User: My target is a WXG100 family type VII secretion target protein from Lachnospiraceae, and I have a 91-residue minibinder for it. What is the site like?

Target: MSRIDIDLQRALRQADQIDGLAGQLEKLAGNRLGTSLQNLSAGWKGESAGLYCEKGNRLAGNMAQTARNMKVTAENIRIAARRIYNAEKKAEELAKKRTYGGN

Starting binder: MSSSRKIEELMDVLREIAKILRRYRPILREVFHEDDFERRIRAYLHYPIDKHRRSDNNIAALLIILQVLIPDFPDADDREDRDDDDRDRDD

Structure prediction before any mutation:
């Protein structure tokens, strides 16, 4: 396996890790955080419960946007890695044609 | 039922979010900071690397907000990236 192949596979794996984290964040922000905040608002607790609920709603929006940004980042990593791979393979093929001798 | 239990559940969710954000930052840094990959991305894609730095800065700001909201904020140990929460052994 060439260095170019190893670099591509590593970058694609890292993008997949980011997508996994983004999916987990999306679930937490869109499902569990909202459910937890709704349960808290239905119950009672001193002023600290009210404060956490309000800040939690704003945080949920920020986390959902962060998850979307992470997915965009993962896709950009994949695009760049594949383009680098293809360009390096093309350069390698070109070098072989020059050693072919007379092209 | 118990408001204390409902607050604990909220804190658990916030702690899980903080863990995800802490896992994300070093992956991004490995891709763009300590590897030739960043240089090659700039050469081939003209992708604005500053966009990824702003994303990391935004994550840091969100972690600070979580620290204010969570009474027992999870340790910000840099080792958690290196902890054997599986450094991605992928293997």
């Amino acid at each position: 396996m060439s260095r170019i192949d190893i670099d591509l596979q590593r970058a694609l794996r890292q993008a997949d890790q980011i997508d996994g984290l983004a999916g987990q964040l999306e679930k937490l922000a869109g499902n569990r955080l909202g459910t937890s905040l709704q349960n808290l608002s239905a119950g009672w607790k001193g002023e600290s419960a009210g404060l956490y609920c309000e800040k939690g709603n704003r945080l949920a929006g920020n986390m959902a946007q962060t998850a979307r940004n992470m997915k965009v980042t993962a896709e950009n990593i994949r695009i760049a890695a594949r383009r680098i791979y293809n360009a390096e393979k093309k350069a390698e093929e070109l070098a072989k044609k020059r050693t072919y001798g007379g092209n | 039922m118990s408001s204390s239990r409902k607050i604990e559940e909220l804190m658990d969710v916030l702690r899980e979010i903080a863990k995800i954000l802490r896992r994300y930052r070093p992956i991004l840094r490995e891709v763009f900071h300590e590897d030739d990959f960043e240089r090659r991305i700039r050469a081939y894609l003209h992708y604005p690397i500053d966009k990824h730095r702003r994303s990391d800065n935004n994550i840091a700001a969100l972690l600070i907000i979580l620290q204010v909201l969570i009474p027992d904020f999870p340790d910000a140990d840099d080792r958690e990236d290196r902890d054997d929460d599986d450094r991605d052994r992928d293997d």

Reply: It is a long helical surface, with hydrophobic side chains flanked by polar ones. Binder helix 1 runs along it from target L40 to Q14. Helix 2 and the following loop cover the area around target A80 and I84, while helix 3 meets target M63 and T73. Every structure and binding outcome here comes from computation, not experiment.

User: What do the binder mutations S3Y, I17N, F32M and P71A do?

Reply: Computed binding drops sharply, and the variant cannot be placed reliably. Beforehand, binder I17 sits among target L25, L28 and M63, and binder F32 rests on target I77; the other positions make little contact. A polar asparagine in that greasy patch is a plausible cause, though this step does not isolate it.

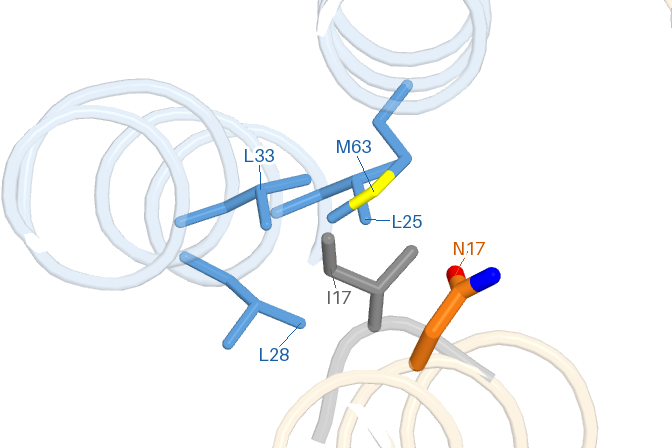
Binder I17N beside target L25, L28, L33 and M63, with the old side chain gray, the new one orange and target residues blue. These views use one predicted model apiece and draw its polar contacts as dashes; some don't hold up in repeat predictions, and the text doesn't count them.

User: And V13K with R40P?

Reply: The pair is predicted to weaken binding greatly, leaving no dependable pose. In the starting design, V13 lies against target R32 and L33, and binder R40 forms a salt bridge with target D7. Lysine may be repelled by the target's arginine, while proline removes the bridging charge and could distort helix 2.

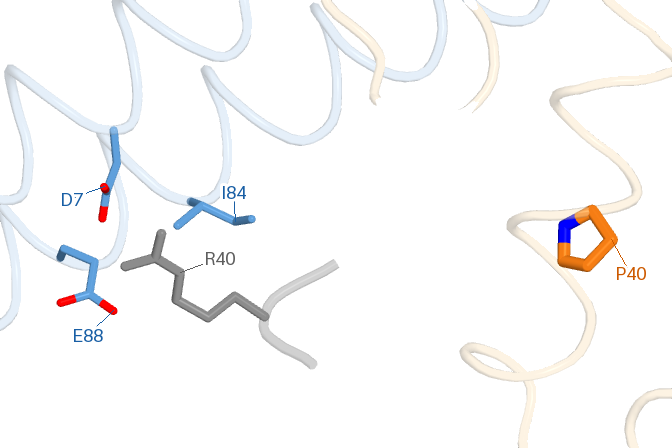
Binder R40P, laid onto the earlier pose, with target D7, I84 and E88.

User: What about Y24V and E30A?

Reply: Computed binding goes up, making this the running best. Binder Y24 contacts target I18 and M70; the smaller valine contacts target L21 and M70. Position 30 only grazes target Q14 either way. Binder L62 and L66 also gain contact with target T66 and M63, respectively, so removing the ring may let helix 3 settle closer, although either mutation could contribute.

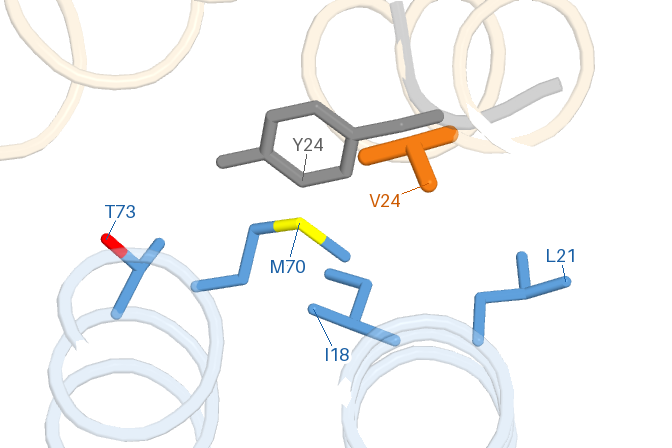
Binder Y24V with target I18, L21, M70 and T73.

User: From there, how do D36Q and L69H fare?

Reply: They send computed binding far down. The new glutamine just brushes target E88, and binder position 69 trades a faint contact with target L59 for one with N62. Binder Y44, L45 and Y47 lose their contacts with target E88, R83 and N76, respectively. The small local changes do not readily explain so large a drop.

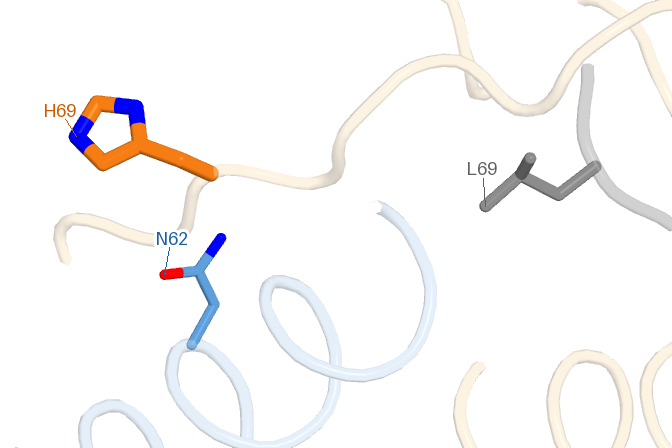
Binder L69H near target N62, with the old binder laid onto the new pose.

User: Suppose the step is V13I, I17L, R42S and L45G.

Reply: Much weaker binding is predicted. Binder I13 adds target L28, but L17 keeps only target M63, losing L25 and L28. In the binder's loop, glycine gives up leucine's contacts with target A80 and R83, while position 42 stays off the interface. The pose shifts, and binder L10 loses its backbone hydrogen bond to target S36. Side-chain shape may therefore matter as well as hydrophobicity.

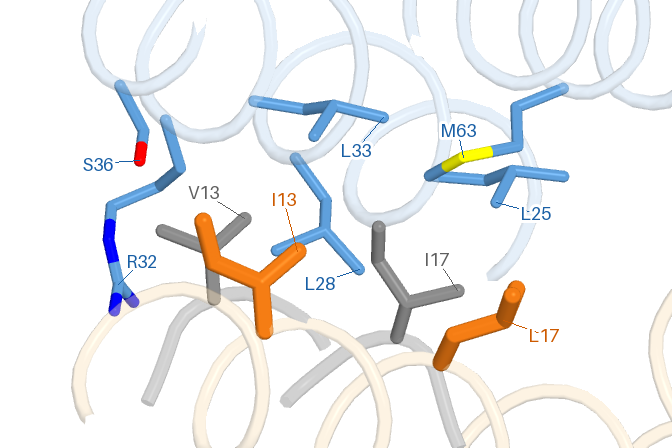
Binder V13I and I17L with target L25, L28, R32, L33, S36 and M63.

User: What happens with K6I, V13I, Y44I and P71A?

Reply: Computed binding falls steeply, with no trustworthy placement. In the running best, K6 lies on target N39 and L40 and hydrogen-bonds to the N39 backbone, while binder Y44 meets target A87 and E88. Isoleucine's side chain offers neither that bond nor tyrosine's reach, but no single mutation can be blamed.

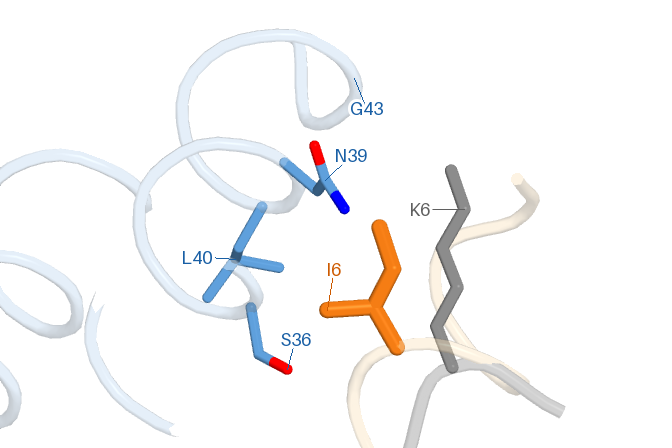
Binder K6I with target S36, N39, L40 and G43.

User: And K6I paired with L69H?

Reply: This too is predicted to weaken binding severely, and no clear pose emerges. Binder L69, in helix 3, only skims target L59 beforehand. Both mutations have appeared in other unfavorable combinations, so the cause could be either or both.

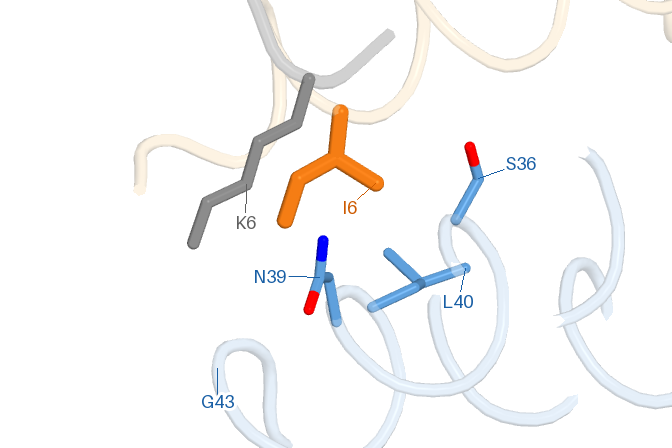
Binder position 6, mutated K6I, beside target S36, N39, L40 and G43.

User: How about V13E, I20Q, R23I and L62V?

Reply: Computed binding goes down a long way, and the new contacts are uncertain. In the running best, I20 nestles among target L21, Q24, L25 and L28. Binder R23 leans on target L21, and binder L62 on target M63 and T66. Making helix 1 more polar at positions 13 and 20 while shortening a helix 3 contact probably undermines the hydrophobic packing.

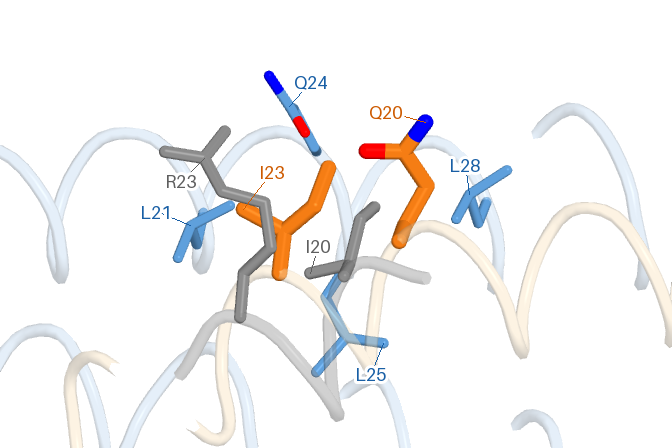
Binder I20Q and R23I with target L21, Q24, L25 and L28.

User: What do I27N and S55D give?

Reply: They give a large loss of predicted binding, without a reliable pose. Binder I27 had covered target Q14, Q17 and I18, and binder S55 lay just within reach of target N69, M70 and T73. Asparagine may sacrifice nonpolar contact, and aspartate may be costly to bury beside methionine.

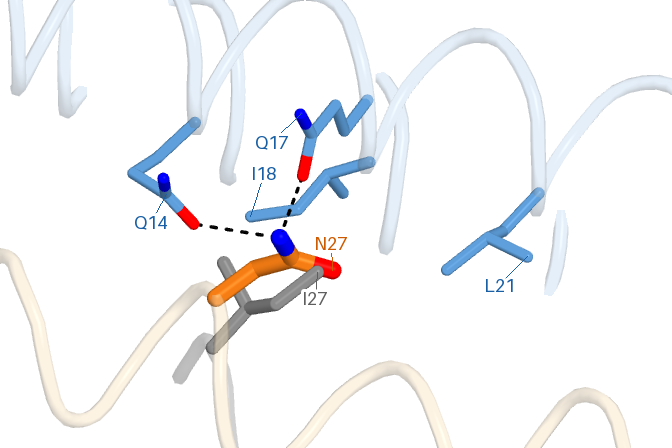
Binder I27N with target Q14, Q17, I18 and L21.

User: And L14R with Y47F?

Reply: Binding is predicted to weaken drastically, and the complex is again unresolved. Binder L14 lightly touches target L33 and M63, so arginine could push a charge into hydrophobic surroundings. Binder Y47 rests on target N76, I77 and A80. Losing just its hydroxyl seems milder, but that is not tested separately.

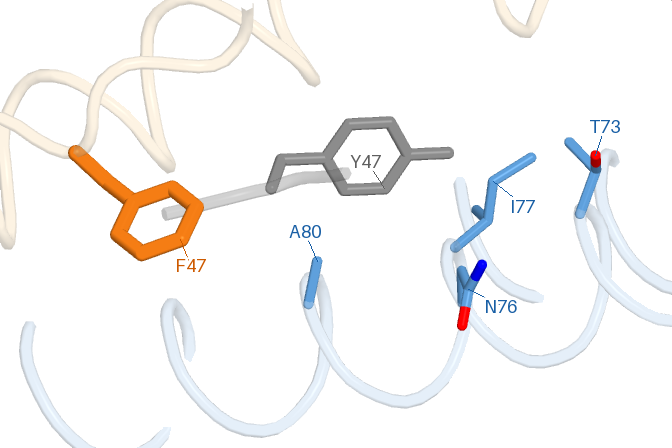
Binder Y47F, laid onto the earlier pose, with target T73, N76, I77 and A80.

User: What comes of L10I, V13Q and S55L?

Reply: Together they are predicted to strengthen binding, and they join Y24V and E30A in the running best. Binder position 10 loses its backbone hydrogen bond but now fits against target L33, S36, L37 and L40. Binder Q13 stays on target R32 and hydrogen-bonds to target S36, as binder E9 now does. In helix 3, L55 turns glancing contacts with target N69, M70 and T73 into real packing. Fuller coverage plus a suitable polar partner may explain the gain.

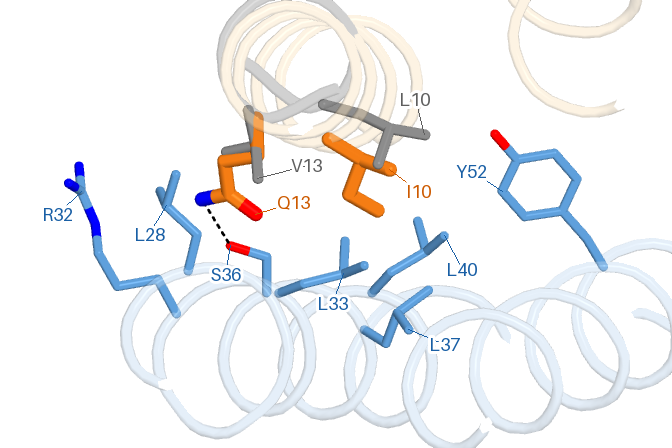
Binder L10I and V13Q with target L28, R32, L33, S36, L37, L40 and Y52.

User: How do F37Y, I41F, L45M and Y47R compare?

Reply: Computed binding is about level, so the running best stands. Binder Y37 trades target A81 for D7, and binder F41 adds target I77 and I84. In the loop, M45 trades target R83 for N76, while binder R47 loses steady contact. Gains and losses may cancel.

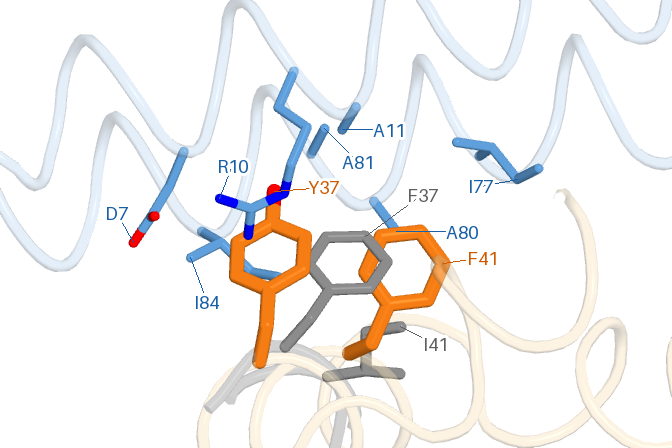
Binder F37Y and I41F with target D7, R10, A11, I77, A80, A81 and I84.

User: What about M11V, V31T, L55H and I65W?

Reply: Predicted binding weakens markedly. Binder H55 keeps target N69 but loses M70 and T73, and binder position 11 loses its faint touch on target Y52. There are gains: binder T31 hydrogen-bonds to target Q14, and binder W65 adds target R58. Lost leucine packing may outweigh them, though the mutations are not separated.

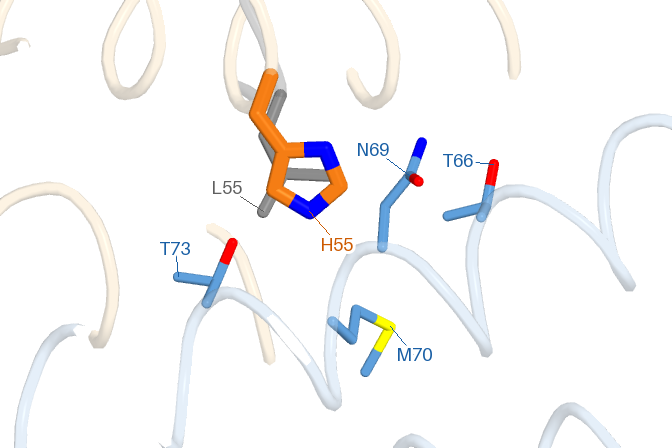
Binder L55H with target T66, N69, M70 and T73.

User: And K6I, E16I, D36Q and R40Q?

Reply: Computed binding rises, and all four carry into the running best. Binder I6 gives up lysine's hydrogen bond but lies against target S36, N39 and L40. Binder I16 settles on target L28, which glutamate hardly reached. In helix 2, Q36 has no steady contact, and Q40 keeps target I84 while losing salt bridges to target D7 and E88. Added hydrophobic contact may repay those losses. K6I and D36Q also appear in steep declines, so their effect may depend on the accompanying residues.

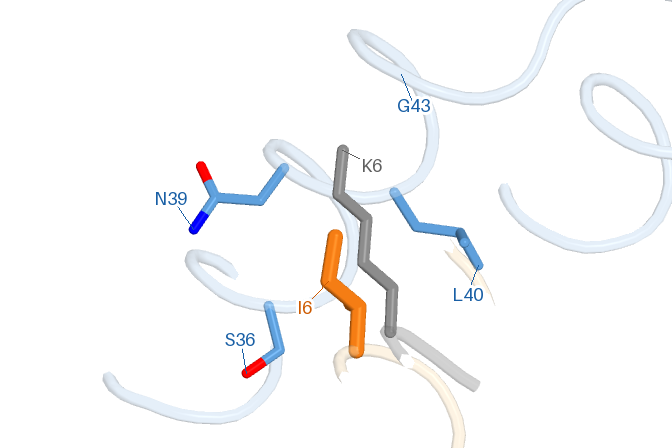
Binder K6I alongside target S36, N39, L40 and G43.

User: What do E9Q, R79E and D83V change?

Reply: Predicted binding hardly moves, and they are not kept. Binder position 9 grazes target S36 with either side chain, and binder loop positions 79 and 83 make no lasting contact, which probably explains the indifference.

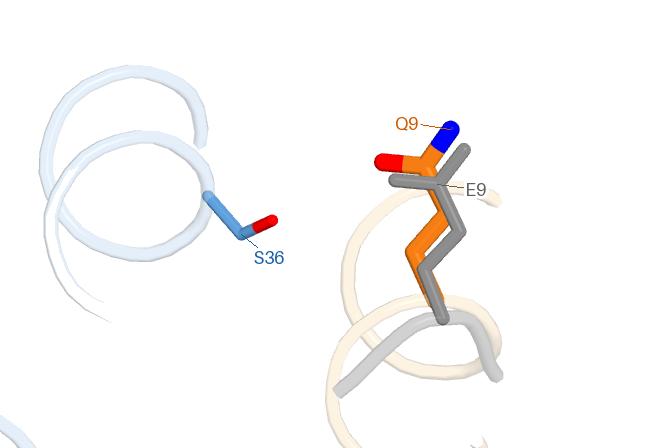
Binder E9Q beside target S36.

User: And Y44I with L62N?

Reply: Computed binding goes down, so the running best is unchanged. Binder position 44 has no steady contact before or after. Binder N62 keeps target M63 but loses T66, suggesting that leucine suits this surface better than a polar amide, though Y44I could act indirectly.

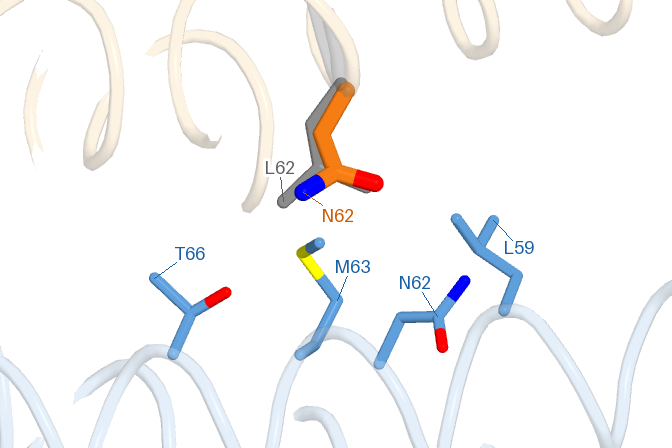
Binder L62N with target L59, N62, M63 and T66.

User: Which design is best overall?

Reply: It carries K6I, L10I, V13Q, E16I, Y24V, E30A, D36Q, R40Q and S55L. Its predicted binding is far stronger than the starting design's, and its interface is modelled with confidence.

Final binder: MSSSRIIEEIMDQLRIIAKILRRVRPILRAVFHEDQFERQIRAYLHYPIDKHRRLDNNIAALLIILQVLIPDFPDADDREDRDDDDRDRDD

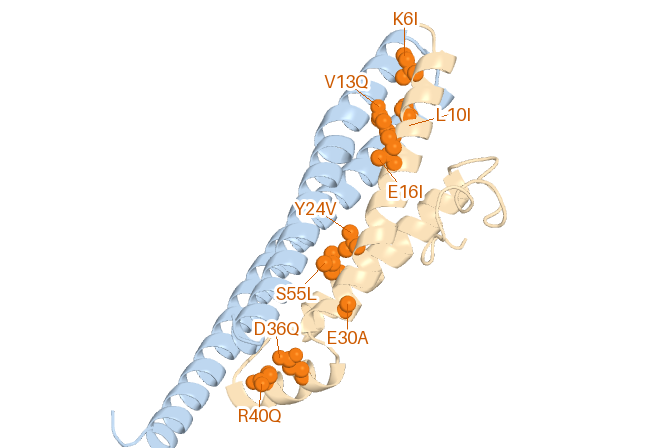
The final complex, with the target pale blue, the binder pale orange and side chains that differ from the start as orange spheres.

User: What does this target want from a binder?

Reply: The predictions favor an aliphatic stripe along binder helix 1: I6, I7 and I10 over the target's L33 to L40 stretch; I16, I17 and I20 around target L25 and L28; a compact V24 against target L21 and M70; and I27 and V31 toward target I18 and I77. Within that stripe, binder Q13 supplies a neutral hydrogen-bonding group for target S36 and the L33 backbone.

They also favor leucines at binder positions 55 and 62, covering target M70 and T73, and M63 and T66. The binder's loop adds L45 and Y47 over the target's N76 to I84 stretch. That region tolerates some substitution, and salt bridges from binder position 40 appear dispensable.

Because every step combines mutations, the cautions are inferences. The predictions argue against polar or charged side chains at binder positions 14, 17, 20, 27, 55 and 62, a charge at 13, histidine at 69, proline in helix 2 and glycine at 45.